The binder covered a patch on a small helical domain of linear gramicidin synthase subunit D from Streptomyces. The patch comprised a glycine-rich loop bearing a histidine, the short helices on either side of it, and a neighbouring helix with exposed hydrophobic side chains.

Target sequence: MESEMLALVARIWRDVLAVETIEPTDDFFELGGHSLLGSQVLARLGKETGARLSLRLFAECPTLESFAHAVDAEVRAGRR

Starting minibinder sequence: MSEREREEKELEELLSKLEKVLEEFIKNPTEENKKKFDELLEELDEFRKRFKVENPELKERERSIFKRGFYYAWLYEEEKRRRQ

Backbone model:
């Protein structure tokens, strides 16, 4: 389950950031991410998952794996 | 001036503009100031598609702009959403 979310988030990050490869420990900001790109990621994830996500997640959870984990938690919380 | 030095100077100038406009947005979070900041971010995206600058000081400034910009962009969007 966590690995499925990681794969989804990684795909979206690669597409939005226009990077060929990405690792779980890579930092969104180190990869050139900023607020406009973050908004694009959140829009895609909202469409895919139905979760209500905010830009704050990037500040608190800037690595791919930490961000994906936070998204998964939000999706699970929204199902309740 | 070498090509690398030219690219570094161009990036430094762009980051300086971003820092200034970010401070203006933080002080006065209007839609106009948000748009000015966002337009410079788009300019930086175009710059980075064409050039790779390997300068640790400039990279650190860039990260600072991105992280601070995220926080205040989030606050702006939250205020806008609550008003609607």
């Amino acid at each position: 389950m966590e690995s499925e979310m990681l794969a989804l988030v990684a795909r979206i990050w690669r597409d939005v950031l226009a990077v060929e490869t990405i690792e779980p420990t890579d930092d969104f900001f180190e990869l050139g991410g900023h607020s406009l790109l973050g908004s694009q990621v959140l829009a895609r994830l909202g469409k895919e998952t139905g979760a209500r996500l905010s830009l704050r997640l990037f500040a608190e959870c800037p690595t791919l794996e930490s961000f994906a984990h936070a998204v998964d938690a939000e999706v699970r919380a929204g199902r309740r | 001036m070498s090509e690398r030095e030219r690219e570094e100077k161009e990036l430094e100038e762009l980051l300086s503009k971003l820092e200034k406009v970010l401070e203006e947005f933080i002080k006065n979070p209007t839609e106009e100031n948000k748009k000015k900041f966002d337009e410079l971010l788009e300019e930086l995206d175009e710059f980075r598609k064409r050039f790779k600058v390997e300068n640790p000081e400039l990279k650190e400034r860039e990260r600072s702009i991105f992280k601070r910009g995220f926080y205040y962009a989030w606050l702006y969007e939250e205020e806008k959403r609550r008003r609607q």

All structures and all changes in binding were computational predictions, and none was checked by experiment.

The 84-residue binder met the target with two helices. From helix 2, Asp38, Leu41, Glu42, Asp45 and Arg48 lay along the target stretch from Leu31 to Leu36. From helix 3, Arg63, Phe66, Lys67, Phe70 and Trp74 spanned the surface from target Phe29 and Glu30 to target Arg56. Each design introduced mutations into the best binder so far, the incumbent, which was initially the starting sequence.

Versus the incumbent, the R48L/A73L/R81L variant was predicted to be a much weaker binder. It could not be placed reliably on the target. Binder Arg48 had hydrogen-bonded to the backbone of target Leu31 and Gly32, which a leucine side chain cannot do. Ala73 had only grazed target Ser35 and Leu55, and Arg81 had lain near the like charge of target Arg52. Any benefit from removing that repulsion was hidden in the combined result.

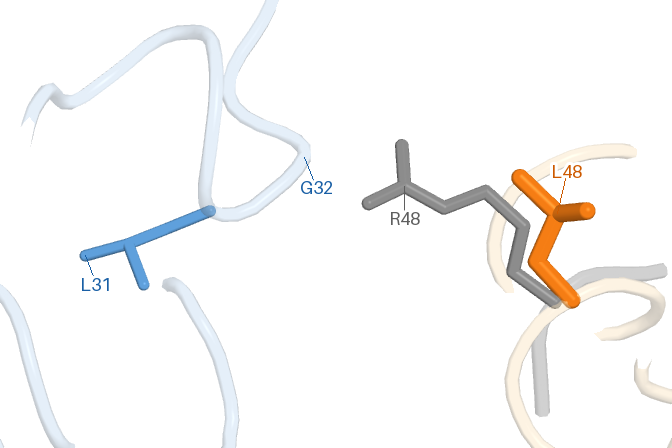
R48L beside target Leu31 and Gly32, with the old side chain in gray, the new one in orange and target residues in blue. Here and below, any dashes link polar atoms that lie close in one sampled model; the description keeps to bonds found in a majority of the models.

Introduced into binder helix 2, D38R gave a predicted affinity that was severely compromised. Asp38 had rested against target Leu36, and the variant had no dependable binding mode. A long, positive side chain may have fitted poorly there, although that contact alone did not explain so large a loss.

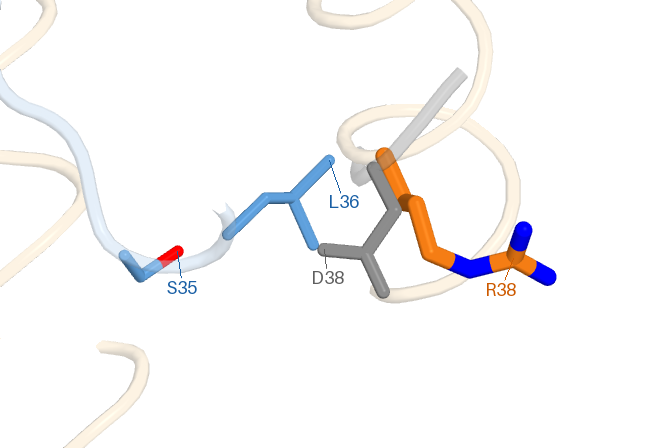
D38R near target Ser35 and Leu36.

Incorporating R48Y, R63K and K67N was expected to reduce affinity sharply. No credible complex emerged. The mutations replaced the binder arginine that bonded to the target loop, the arginine paired with target Glu30, and the lysine lying against target Phe29. Position 63 stayed positive, but this did not suffice to preserve the combination.

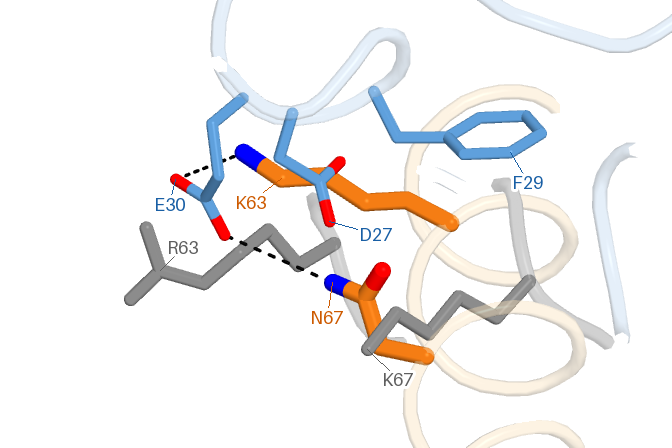
R63K and K67N with target Asp27, Phe29 and Glu30.

With F37Y, L41E and D45E in place, modelled binding was weaker than for the incumbent. Binder position 37 only brushed target Ser35 with either ring. Leu41 had lain against target His34 and Leu36, whereas Glu41 hydrogen-bonded to His34, Ser35 and the backbone of Ser35 and Leu36. Glu45 touched target His34 and Leu37 but lacked the hydrogen bond that Asp45 had made to His34. The new polar contacts may not have repaid that loss and the cost of stripping water from a carboxylate.

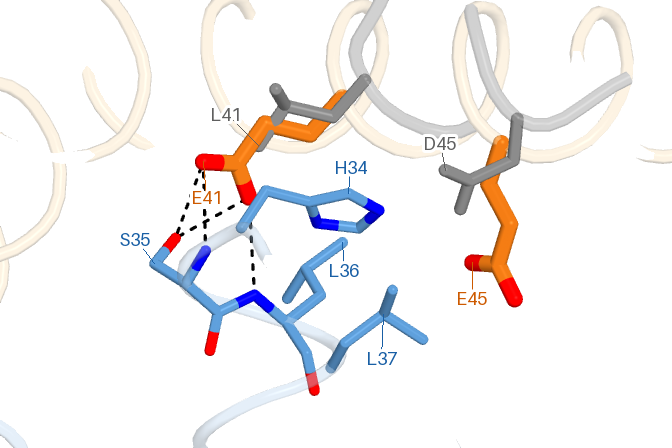
L41E and D45E with target His34, Ser35, Leu36 and Leu37.

Against the incumbent, the R48Y/F66M/F70P variant was computed to be by far the weaker binder. Its position on the target was uncertain. Besides Arg48, it lost two central rings: Phe66, which had covered target Phe29 and the loop from Gly32 to His34, and Phe70, which had sat among target Phe28, Phe29, His34, Ser35, Gly38, Leu55 and Phe58. Proline could also have distorted helix 3.

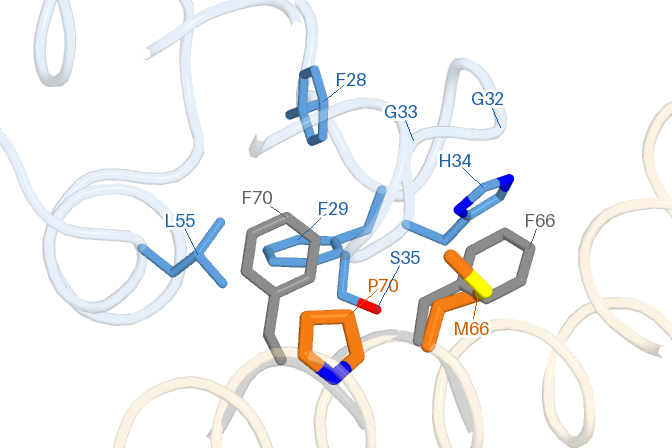
F70P and F66M, overlaid on the incumbent's pose, with target Phe29, His34, Ser35 and Leu55.

Placed in helix 2, L41P gave a lower predicted affinity. Binder Pro41 kept the contact with target His34 but not with Leu36. Nearby, Glu42 left target Leu36, Asp45 stopped packing against His34, and Phe66 left Gly32. Asp38 gained a hydrogen bond to target Ser35, and Arg63 reached target Asp27 and Phe29. This scattered rearrangement suggested that proline, which lacks a backbone amide hydrogen, had disturbed the helix.

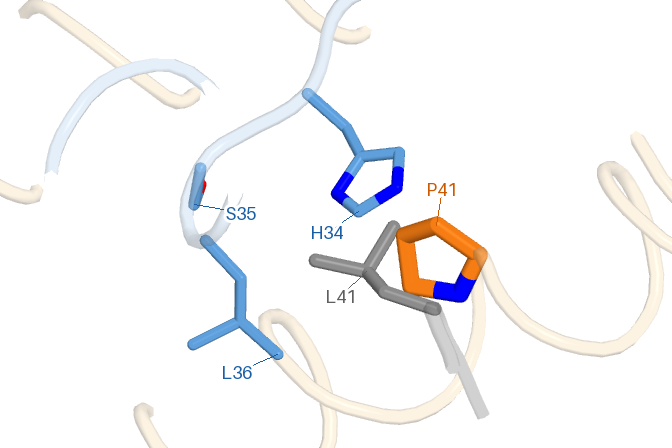
L41P beside target His34, Ser35 and Leu36.

Incorporating D45S was predicted to reduce affinity. Binder Ser45 still hydrogen-bonded to target His34 but no longer packed against it, and Arg48 lost its contacts with target Gly32. The hydrogen bond alone therefore seemed not to reproduce what aspartate supplied, perhaps because its size or charge also mattered.

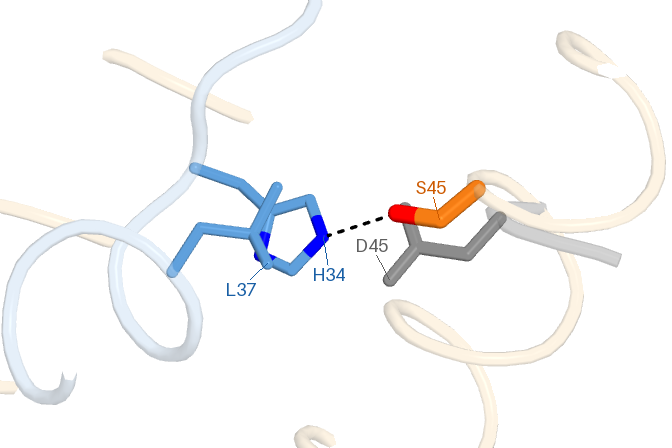
D45S with target His34 and Leu37.

With R63N, K67R and F70W in place, computed binding was about the same as for the incumbent, which was retained. Binder Trp70 kept the contacts of phenylalanine and added a hydrogen bond to the backbone of target Leu55. However, Asn63 lost the salt bridge to target Glu30, and Arg67 made no lasting contact. Leu41 also left target Leu36, and Arg48 left Gly32. Gains and losses may have cancelled.

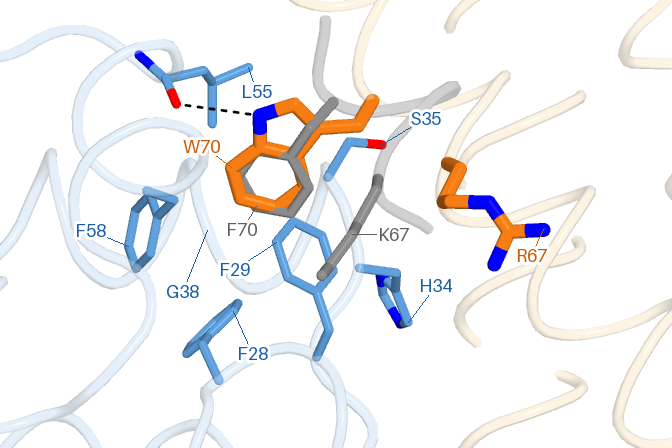
F70W and K67R with target Phe28, Phe29, His34, Leu55 and Phe58.

Versus the incumbent, the D38E/L41F/F70H variant was predicted to bind far more weakly. It yielded no trustworthy complex. Both Asp38 and Leu41, which had touched target Leu36, were enlarged, and a polar imidazole replaced Phe70 in largely hydrophobic surroundings. Either crowding or poorer burial could have contributed.

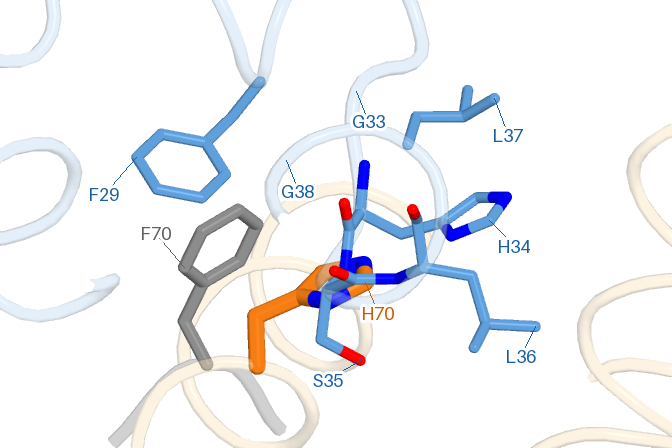
F70H, overlaid on the incumbent's pose, with target Phe29, His34, Ser35 and Gly38.

Introduced alone, D45A gave a modelled affinity that was greatly diminished. The binder no longer docked convincingly. Alanine could not form the side-chain hydrogen bond to target His34 that both Asp45 and Ser45 had made. The larger loss with alanine than with serine suggested that this bond helped to position helix 2.

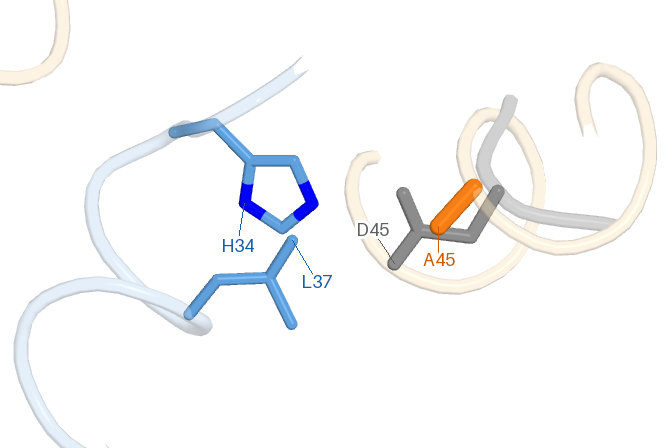
D45A beside target His34 and Leu37.

Incorporating R63E was expected to cut affinity steeply. No binding mode was well supported. Binder Arg63 had formed a salt bridge with target Glu30, and glutamate put a negative charge near that residue and target Asp27. Repulsion was a likely cause, beyond the loss of the pair itself.

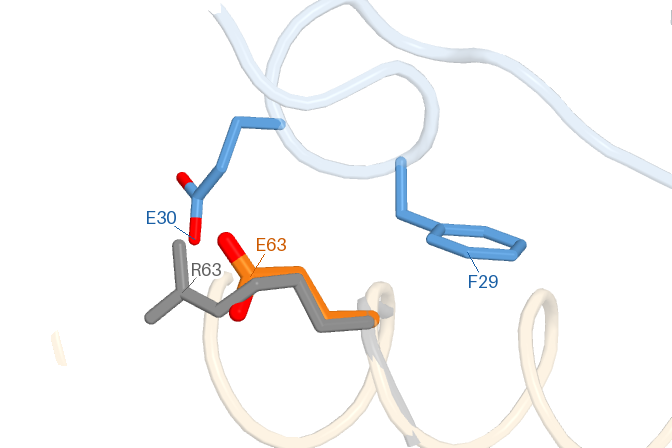
R63E, overlaid on the incumbent's pose, with target Phe29 and Glu30.

With only R48L in place, predicted binding was much weaker than for the incumbent. Binder Leu48 made no persistent contact, so the hydrogen bonds to the backbone of target Leu31 and Gly32 disappeared, and Phe70 lost touch with target Phe28. Exposed backbone carbonyls appeared to need a long hydrogen-bond donor. This mutation could by itself have accounted for the result with R48L/A73L/R81L.

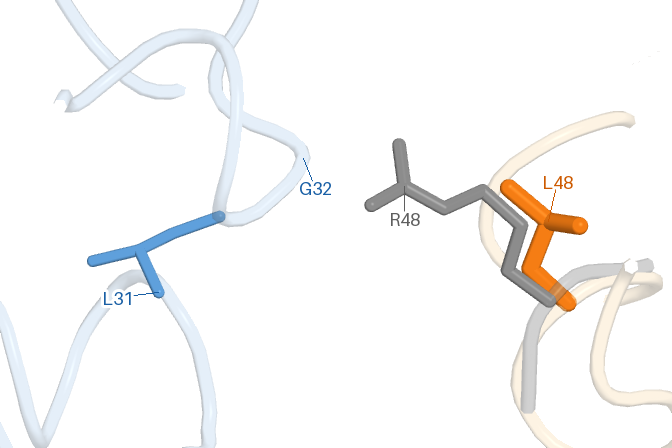
R48L with target Leu31 and Gly32.

Against the incumbent, the F70W variant was predicted to be a much stronger binder, and it became the new incumbent. Trp70 kept all the target neighbours of Phe70 except Gly38, and its indole NH supplied a hydrogen bond to the backbone of target Leu55. Binder Trp74 gained a hydrogen bond to target Ser54. These additions apparently outweighed the loss of contact between Leu41 and target Leu36 and between Arg48 and target Gly32. The comparison also implied that R63N and K67R, as a pair, had earlier offset the benefit of tryptophan.

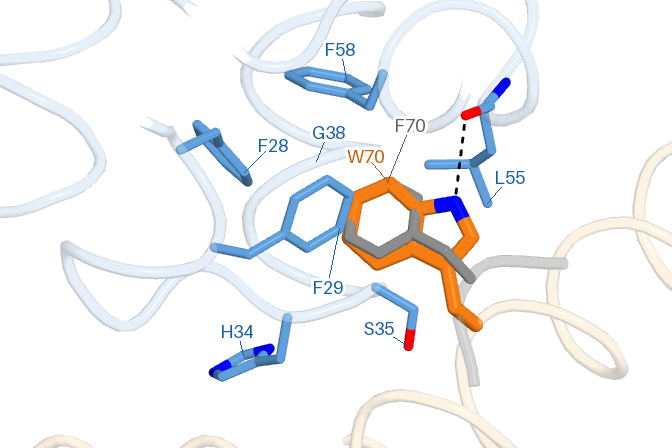
F70W among target Phe28, Phe29, His34, Ser35, Leu55 and Phe58.

Introduced into this F70W background, F37M, L41I and D45S gave a computed affinity that was badly compromised. The complex could not be modelled with confidence. Binder Phe37 had scarcely reached target Ser35, whereas Leu41 and Asp45 had both engaged target His34. D45S had already been unfavourable alone, and β-branched isoleucine may have further disturbed the fit around the histidine.

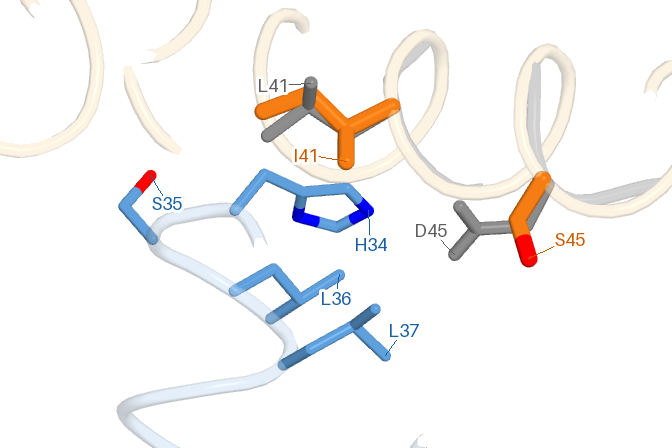
L41I and D45S, overlaid on the incumbent's pose, with target His34, Ser35, Leu36 and Leu37.

Incorporating F66L, K67R and W70V was predicted to boost affinity, and all three were carried forward. In the F70W incumbent, binder Phe66 had touched only target His34, and Lys67 had made no stable contact. Leu66 now reached target Phe29, Gly32 and His34, while Arg67 lay against Phe29 and Ala59 and hydrogen-bonded to the Ala59 backbone. Val70 retained target Phe29, His34, Ser35 and Leu55 but gave up Phe28, Phe58 and the bond to Leu55.

Elsewhere, Leu41 regained target Leu36, and Arg48 engaged the Leu31 backbone and Gly32, although Glu42 lost its packing on Leu36 and Trp74 its bond to Ser54. Smaller side chains at 66 and 70 may have let their neighbours seat better, but no single mutation could be credited.

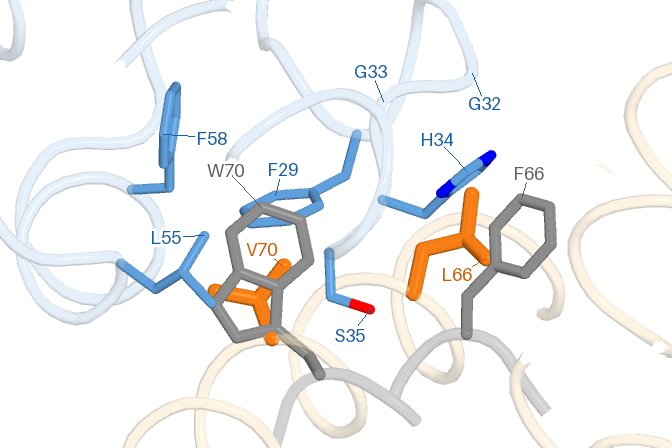
W70V and F66L with target Phe29, Gly32, His34, Ser35 and Leu55.

With L41S, R48N and V70N in place, modelled binding was far weaker than for the incumbent. Binder Ser41 kept target His34 but lost Leu36, Asn48 no longer held the loop, and Asn70 touched only target Phe29. Leu66 also left target Phe29 and Arg67 stopped packing on Ala59, while Glu42 returned to Leu36. Short polar side chains seemed to offer neither the hydrophobic surface nor the reach of those they replaced.

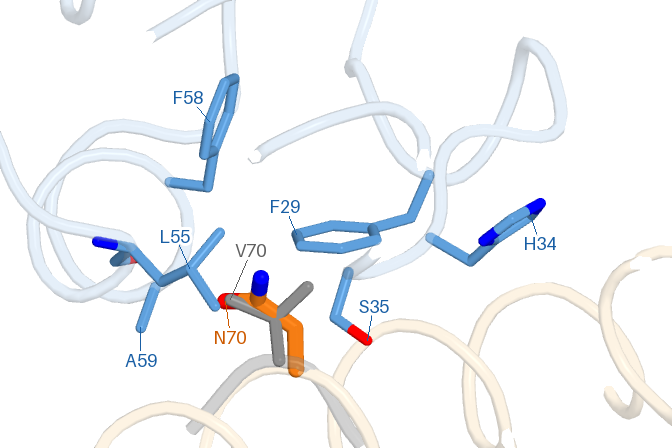
V70N with target Phe29, His34, Ser35 and Leu55.

Versus the incumbent, the E42K/R67A/W74Y variant was expected to be much the weaker binder. It adopted no reliable orientation. Alanine removed the side chain with which binder Arg67 had bridged target Phe29 and Ala59. E42K reversed a charge at the rim near target Leu36, and W74Y shrank the ring that had covered target Leu55 and Arg56.

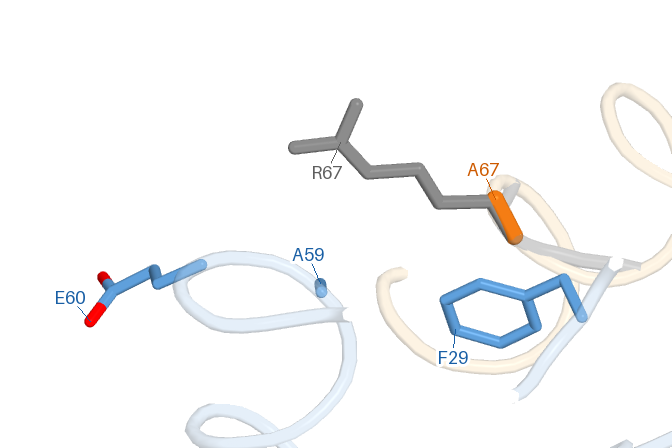
R67A, overlaid on the incumbent's pose, with target Phe29, Ala59 and Glu60.

Introduced by itself, W74Y gave a predicted affinity that was essentially conserved, and the incumbent was kept. Binder Tyr74 stayed against target Arg56 and exchanged Leu55 for Ser54. Either aromatic ring seemed adequate, which pointed to R67A, E42K or their combination with Tyr74 as the source of the preceding loss.

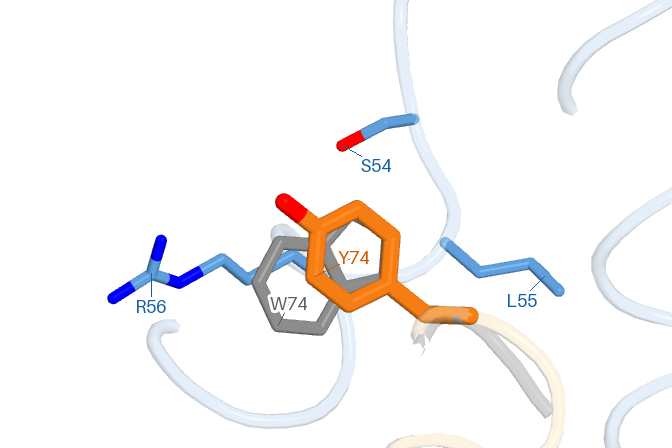
W74Y with target Ser54, Leu55 and Arg56.

The best design overall carried F66L, K67R and F70V relative to the start, having passed through Trp70. It was predicted to bind far more strongly than the starting binder, and its interface was modelled with confidence.

Final sequence: MSEREREEKELEELLSKLEKVLEEFIKNPTEENKKKFDELLEELDEFRKRFKVENPELKERERSILRRGVYYAWLYEEEKRRRQ

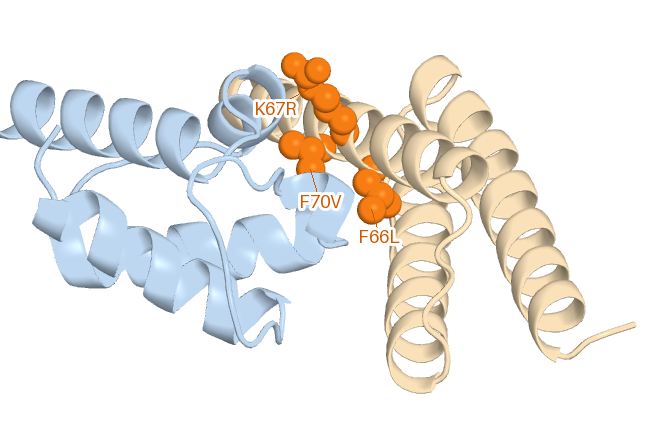
The final complex, with the target in pale blue, the binder in pale orange and the side chains that differ from the start as orange spheres.

On helix 2, the predictions favoured Asp45 to hydrogen-bond to target His34, Arg48 to reach the backbone of the target loop, and Leu41 to cover target His34 and Leu36, with aspartate retained at 38. On helix 3, they favoured hydrophobic side chains at 66 and 70 over target Phe29, His34 and Leu55. Tryptophan served at 70 alongside Phe66, and valine served better still when accompanied by Leu66 and by Arg67, which reached the target Ala59 backbone. Position 63 suited arginine, which paired with target Glu30 at the start and Asp27 in the final design, and position 74 accepted tryptophan or tyrosine against target Arg56.

The predictions disfavoured arginine at 38, proline at 41, serine or alanine at 45, leucine at 48 and glutamate at 63. Histidine, asparagine or proline at 70 and alanine at 67 also appeared best avoided, although these were tested only in combinations.